Variants of a nanobody against rRNA small subunit methyltransferase H

Our target is rRNA small subunit methyltransferase H from Gammaproteobacteria, with this sequence: MMENYKHTTVLLDEAVNGLNIRPDGIYIDGTFGRGGHSRLILSRLGAEGRLLAIDRDPQAIAVAQTIDDPRFSIVHGPFSQLAEYVGERNLTGKIDGILLESRRLFPAA

Our starting nanobody, numbered sequentially along its chain, is: QLQLVESGGGLVQAGGSMRLSCAASRNIFDYHMGWHRQAPGKQRELVAKIFGEKTKYADSVKGRFTISRDNTKNTVYLQMNSLKVEDTAVYYCAAGGFKGEWTYWGQGTQVTVSS

Predicted starting complex, target first:
């Protein structure tokens, strides 16, 4: 019922809150997916902030390419090549946080 | 780093057509790609750009030039029709990871339109 909706919303906010988004900071979304985390991160960034998102799935890239925002960049490839992607965008040494969401599990009881 | 190599330039008569190619050293699916040009004594100007399904053109070339890409060949094209003498310039391919930022540039290919 309303608990599933509220729980999903809280988990999204909690993951992004853990990055401590600064308006002028530079962040990585390790798996773009459908763009939920990326859109939330962008909503907390100011004009000088940057977000780089990564996904291996070309369908995710197609969705990401609809984001018309100069603060946002998308990479098609494996997360393991992050250092290369960061360098290609002149962001080496400037990353303030990385979101790794794909296999996050709740703490076991 | 991404390397870009332009080809297809040369001499063409006014009213003619020409297609430029830009070969990239790796997949360009996720880059903003663009063609710029610089005529003698003028500043370099954006001619056309492409990202995903979106394209945009300078007013001076709308209806005459078409940018396209073939991601399987890591290649961007500029089809130039109804060429005018004022289209004479060195044409550069460029790429960037963020909208409006051009990080990588080719060495350029000369296009000369004669009357």
């Amino acid at each position: 019922m309303m608990e599933n909706y509220k729980h999903t919303t809280v988990l999204l906010d909690e993951a992004v809150n853990g990055l401590n988004i600064r308006p002028d900071g530079i962040y990585i979304d390790g798996t773009f997916g459908r763009g939920g985390h990326s859109r939330l991160i962008l909503s907390r960034l100011g004009a000088e902030g940057r977000l780089l998102a990564i996904d291996r799935d070309p369908q995710a890239i197609a969705v990401a390419q609809t984001i018309d925002d100069p603060r946002f960049s998308i990479v098609h490839g494996p997360f393991s090549q992050l250092a290369e992607y960061v360098g290609e965008r002149n962001l080496t040494g400037k990353i303030d946080g990385i979101l790794l969401e794909s296999r996050r599990l709740f703490p076991a009881a | 780093q991404l390397q870009l190599v332009e080809s297809g330039g040369g001499l063409v008569q006014a009213g003619g057509s020409m297609r430029l190619s830009c070969a990239a050293s790796r997949n360009i699916f996720d880059y903003h790609m663009g063609w710029h040009r610089q005529a003698p004594g003028k500043q370099r100007e954006l001619v056309a750009k492409i990202f995903g399904e979106k394209t945009k053109y300078a007013d001076s070339v709308k209806g005459r030039f078409t940018i396209s890409r073939d991601n399987t060949k890591n290649t961007v094209y500029l089809q130039m029709n109804s060429l005018k003498v004022e289209d004479t310039a060195v044409y550069y391919c460029a790429a960037g990871g963020f909208k409006g930022e051009w990080t990588y540039w080719g060495q350029g290919t000369q296009v000369t339109v004669s009357s």

Every structure and binding outcome here comes from computation, and none has been measured.

We begin with R26Y in the nanobody's CDR1, which is computed to be strongly unfavorable. The arginine forms salt bridges with E84 and E88 on a target helix, and with tyrosine there is no reliable prediction of how the proteins meet. A neutral ring probably cannot replace a positive charge beside two glutamates. The starting design remains our best so far, the incumbent.

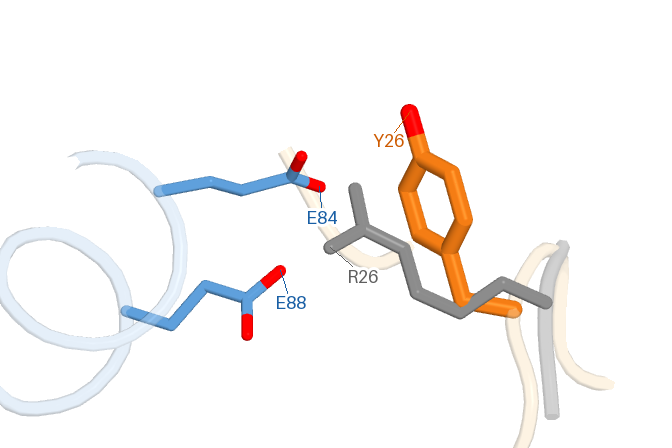
R26Y laid onto the earlier pose, with the old side chain gray, the new one orange, and target E84 and E88 blue. In every panel, a dashed line is a polar contact in that particular model; some don't hold up in repeat predictions, and the text doesn't count them.

Round two combines F29M, D30F and K99N, and the modelled interface deteriorates sharply. In CDR1, F29 rests against target P58, I61 and H76, while D30 hydrogen bonds to the backbone of H76. In CDR3, K99 pairs with target D68. The variant cannot be placed with confidence, and with an aromatic ring and two charges replaced together, we cannot single out a cause.

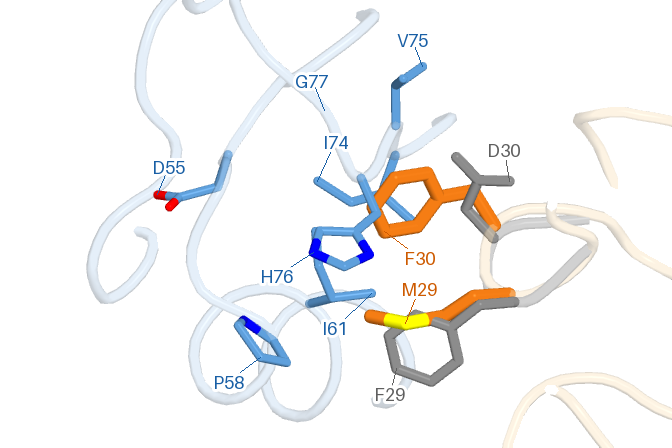
D30F and F29M overlaid on the earlier pose, near target P58, I61, V75 and H76.

Next come Y31T, G52R and Y104S, together computed to be highly unfavorable. The nanobody's Y31 hydrogen bonds to target E88, and its Y104 to that residue's backbone. Threonine and serine keep a hydroxyl but may lack the reach, while arginine adds bulk near target Q65. Without a dependable structure, any of these could be responsible.

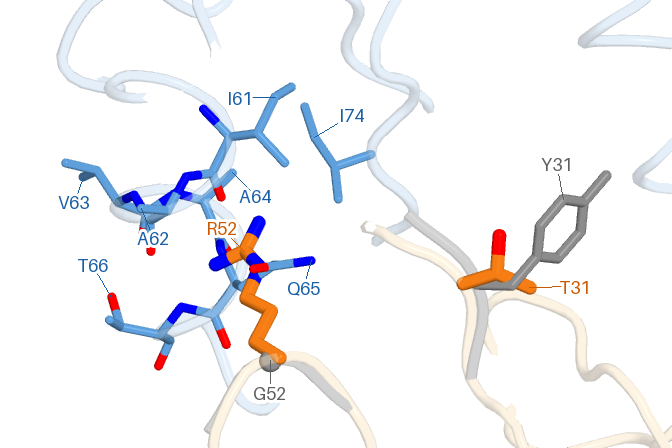
G52R and Y31T on the earlier pose, with target I61, Q65, T66 and I74.

With F98W in round four, the modelled interface deteriorates badly. This CDR3 phenylalanine nestles among target R50, R71, F72, S73, R89 and L91, where hydrophobic groups and long arginine side chains can suit an aromatic ring. The variant's placement is uncertain, so we can only infer that the larger ring fits poorly in this design.

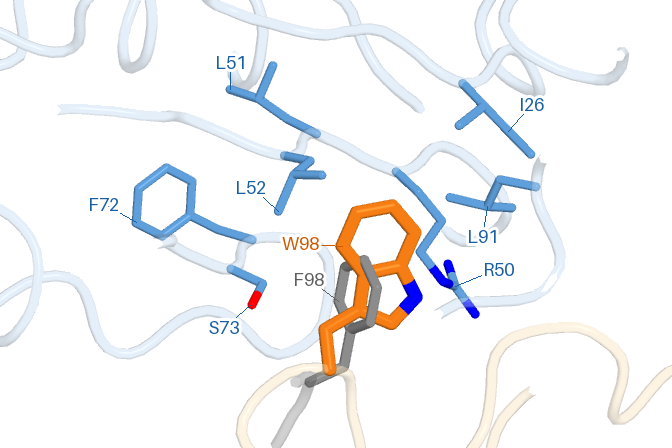
F98W among target R50, L51, F72, S73 and L91.

Round five, F51Y in CDR2, is computed to be favorable. Both rings lie against Q65 on a target helix. The added hydroxyl may suit those polar surroundings, but no new hydrogen bond appears, so the contacts leave the gain unexplained. We carry Y51 forward in the new incumbent.

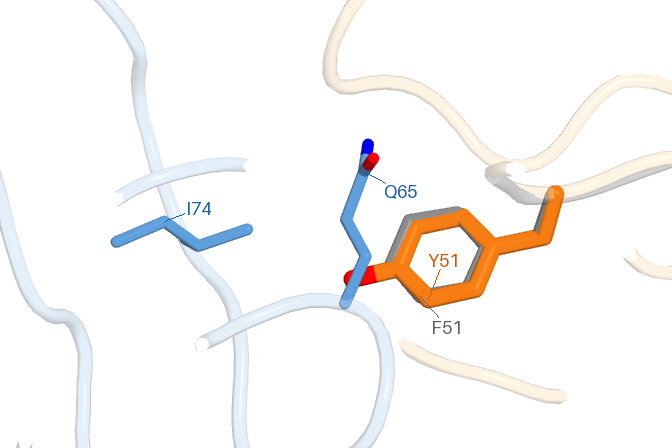
F51Y beside target Q65 and I74.

One position along, we try G52Y, and the modelled interface deteriorates greatly. The nanobody's glycine only grazes target Q65, yet replacing it leaves no convincing bound arrangement. Glycine takes little room and permits unusual backbone angles, and either property could matter to CDR2.

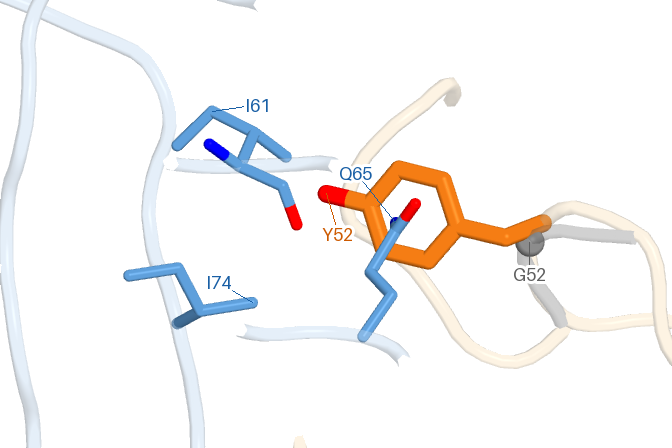
G52Y superimposed on the earlier pose, near target I61, Q65 and I74.

Round seven brings K99M, computed to be very unfavorable. The lysine reaches a target loop, making a salt bridge with D68 and leaning on P70. Methionine is similarly long and flexible but uncharged, and the variant has no trustworthy pose. That suggests the charge is what counts, and we keep the lysine.

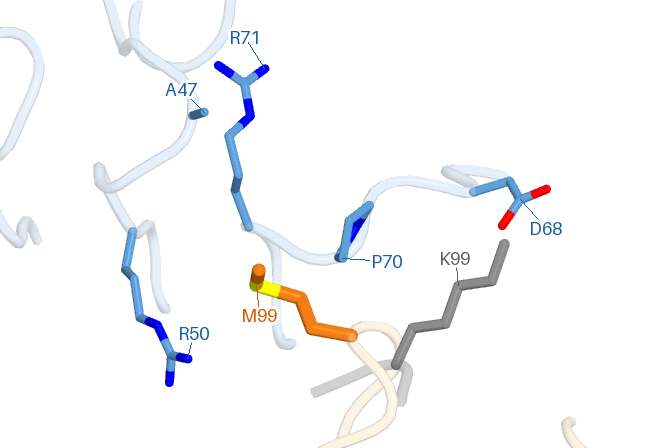
K99M on the earlier pose, with target D68, P70 and R71.

In round eight the change is Y51Q, and the modelled interface deteriorates severely. The incumbent's tyrosine lies against target Q65, whereas with glutamine the complex is poorly defined. Since phenylalanine also makes this contact, the broad aromatic face seems more important than polarity alone.

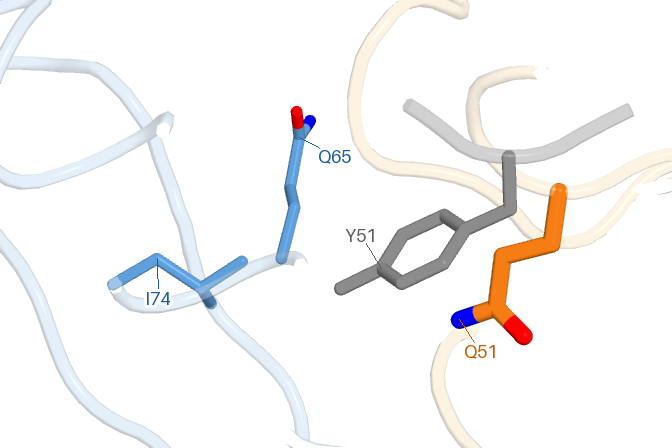
Y51Q beside target Q65 and I74.

Now take Y51F, K54R and F98W together, a set computed to be strongly unfavorable. It undoes the earlier gain beside target Q65, alters a lysine that skims target T66 and D68, and enlarges the ring next to target F72. No reliable pose emerges. The two aromatic changes could account for this, so we learn little about the arginine.

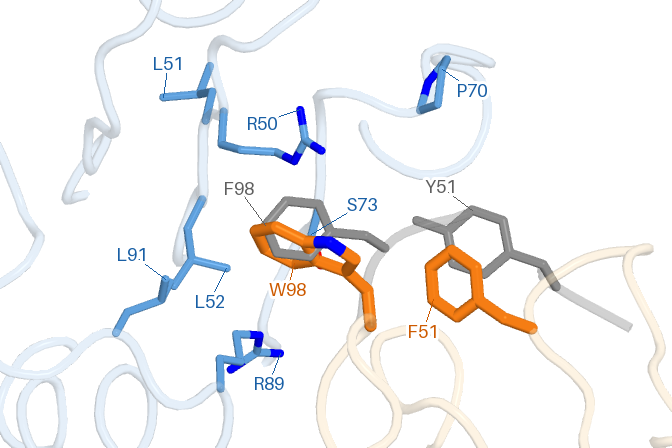
F98W and Y51F, with target R50, L51, S73, R89 and L91.

Round ten tests D30L, and the modelled interface deteriorates steeply. The aspartate sits against V75 and H76 on a target strand and hydrogen bonds to the backbone of H76. Leucine is of comparable size, but its side chain cannot accept that bond, a plausible reason why the variant finds no clear position.

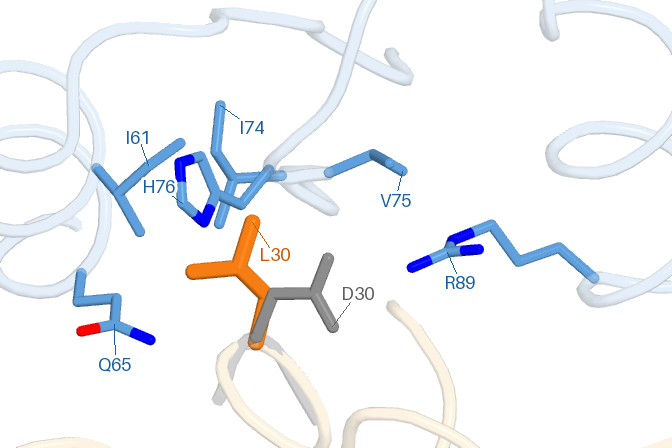
D30L overlaid on the earlier pose, along target I74, V75 and H76.

We return to F98W in round eleven, as the only change to the Y51 incumbent, and it is computed to be highly unfavorable. This time we have contacts to compare. Tryptophan retains target R50, R71, F72 and S73 and gains L51, but lets go of R89 and L91. Apparently the new contact does not repay the loss on that side of the site.

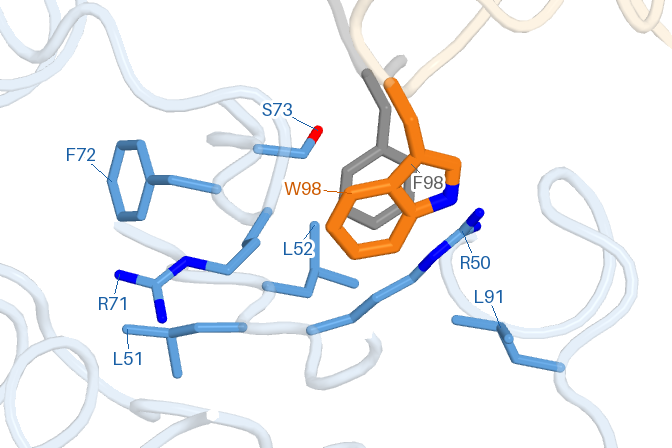
F98W surrounded by target R50, L51, R71, F72, S73 and L91.

Round twelve groups R26F, D30G and F98L, and the modelled interface deteriorates drastically. These remove the charge paired with target E88, the carboxylate bonded to target H76, and the aromatic ring beside target F72. The prediction offers no firm geometry, and we cannot divide the damage among the changes.

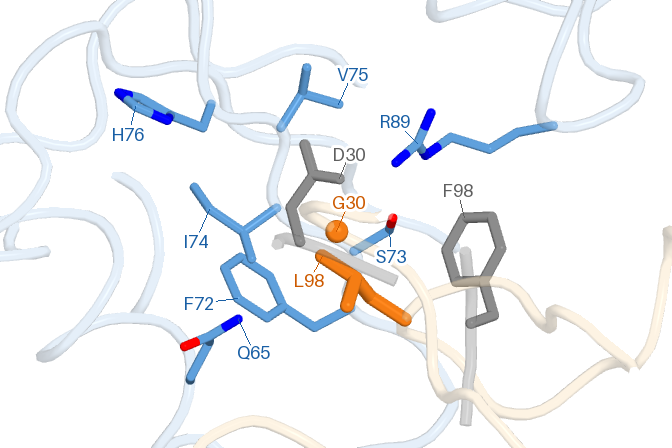
F98L and D30G on the earlier pose, near target F72, S73, V75 and H76.

Then comes K54Y in CDR2, computed to be very unfavorable. The lysine has only glancing contact with target T66 and D68, yet the tyrosine variant cannot be positioned reliably. Such light contacts do not explain so large an effect, though a rigid, bulky ring may be hard to accommodate here.

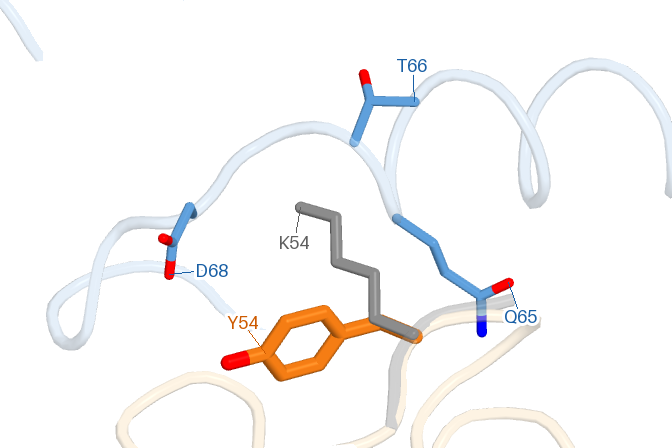
K54Y superimposed on the earlier pose, with target Q65, T66 and D68.

In round fourteen we try F98Y, and the modelled interface deteriorates sharply. Only a hydroxyl is added to the ring lying among target R50, F72, L91 and their neighbors, but the bound arrangement becomes uncertain. Perhaps that hydroxyl crowds the site, or is buried without a hydrogen bonding partner.

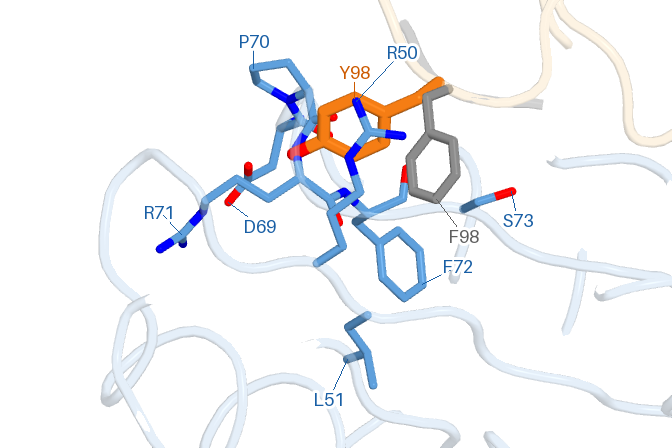
F98Y on the earlier pose, beside target R50, R71, F72 and S73.

Round fifteen, K54E, leaves the modelled interface essentially unchanged. The lysine's faint contacts with target T66 and D68 disappear, and glutamate makes no lasting ones. Since reversing the charge is tolerated, the trouble with tyrosine probably lay in its shape or bulk. The incumbent stays, with K54.

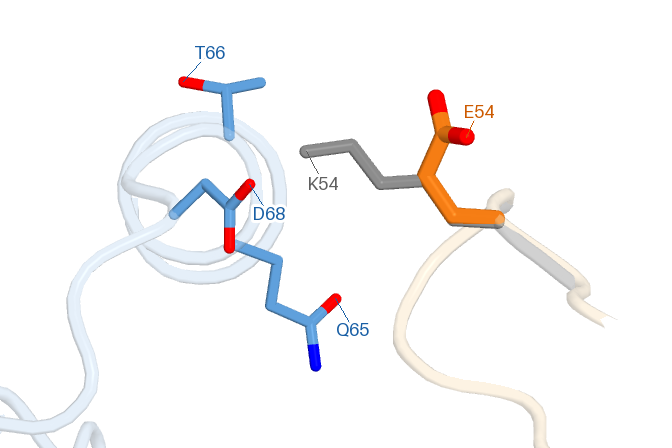
K54E near target Q65, T66 and D68.

With G97Y in CDR3, in round sixteen, the modelled interface improves. The backbone hydrogen bond to target S73 survives, while the new ring lies against target E88 and R89 and hydrogen bonds to E88. Elsewhere, the nanobody's Y31 and Y104 lose their bonds to target E88, and its F98 loses touch with target L91. Covering the helix with a ring appears to outweigh those losses, and Y97 joins Y51 in the incumbent.

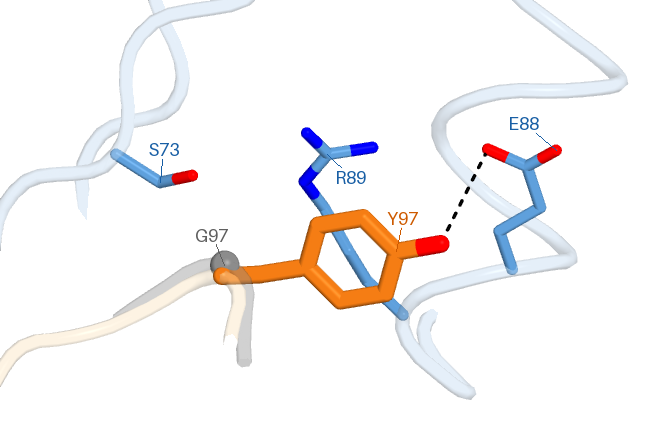
G97Y with target S73, E88 and R89.

Round seventeen is G52K, computed to be strongly unfavorable. Where glycine just brushes target Q65, lysine leaves us without a credible complex. Tyrosine did the same, as did the combination containing arginine, which suggests a limit on space or backbone shape, whatever the charge.

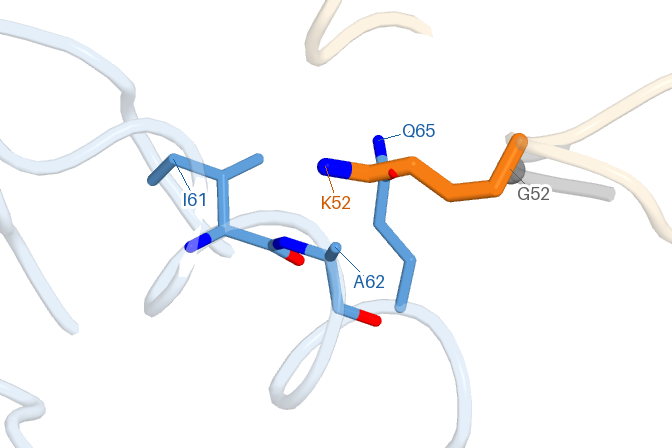
G52K overlaid on the earlier pose, near target I61, A62 and Q65.

Round eighteen combines K56Y, Y97H and F98W, and the result is computed to be favorable. The nanobody's position 56 has no persistent target contact before or after. H97 keeps the backbone bond to target S73 and the packing against target E88 and R89, but its side chain hydrogen bond goes to R89 instead of E88. W98 holds all of the phenylalanine's partners and adds target L51 and L91, while the nanobody's K99 gains contact with target D69.

Notice that tryptophan now reaches target L51 without surrendering R89 and L91, as it had to in round eleven. Its histidine neighbor may help it settle, but no variant separates these changes. All three enter the incumbent.

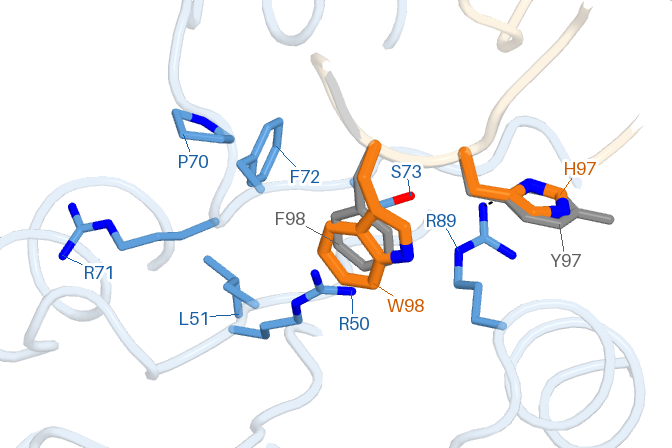
F98W and Y97H among target R50, L51, F72, S73 and R89.

In round nineteen we make F29M, D30Y and W98F, and the modelled interface deteriorates greatly. M29 keeps a backbone hydrogen bond to target Q65 but loses the ring's packing against P58, I61 and H76. Y30 touches target I61 and hydrogen bonds to H76, but gives up V75 and the bond to the H76 backbone. F98 no longer reaches target L51 or L91, and the nanobody's K54 loses a hydrogen bond to the backbone of target T66. Several losses may contribute, and the incumbent stands.

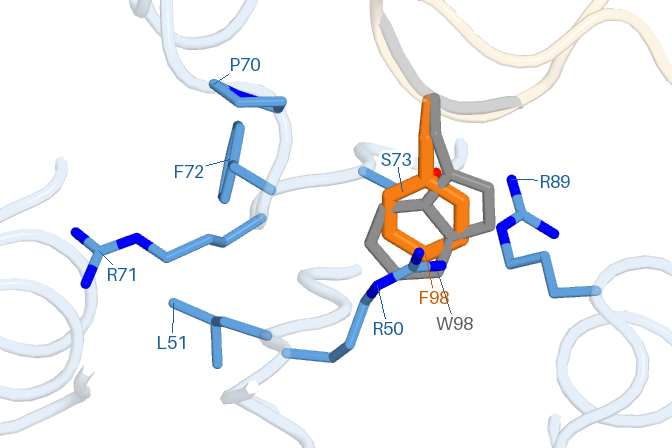
W98F beside target R50, L51, R71, F72, S73 and R89.

The best design is therefore the one from round eighteen, differing from the start by F51Y, K56Y, G97H and F98W. It is computed to be far more favorable than the start, and its interface is predicted with confidence.

Its sequence is: QLQLVESGGGLVQAGGSMRLSCAASRNIFDYHMGWHRQAPGKQRELVAKIYGEKTYYADSVKGRFTISRDNTKNTVYLQMNSLKVEDTAVYYCAAGHWKGEWTYWGQGTQVTVSS

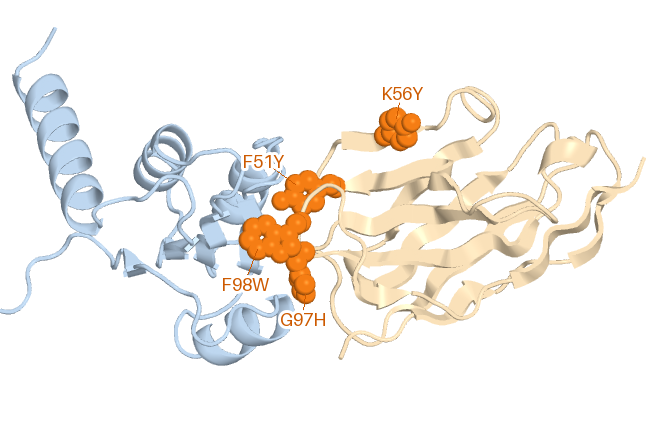
The whole final complex, with the target pale blue, the nanobody pale orange, and side chains that differ from the start as orange spheres.

So what does this target want? The predictions favor complementary charges, with the nanobody's R26 facing target E84 and E88, its K99 facing target D68, and its E101 facing target R50. In CDR1 they favor an aromatic F29 against target P58, I61 and H76, and a small hydrogen bond acceptor, D30, at the H76 backbone. In CDR2 they favor a ring at 51 against target Q65, preferably tyrosine, followed by glycine.

In CDR3, they favor a ring at 97 that can both pack and hydrogen bond at target E88 or R89, and an aromatic residue at 98 to cover the patch around target F72. Phenylalanine serves there, while tryptophan is favored only in the design that also carries H97 and Y56, so a side chain has to be judged in its context. On the nanobody, the predictions argue against removing the charges at 26, 30 or 99, against large side chains at 52, and against glutamine at 51 or tyrosine at 54 or 98.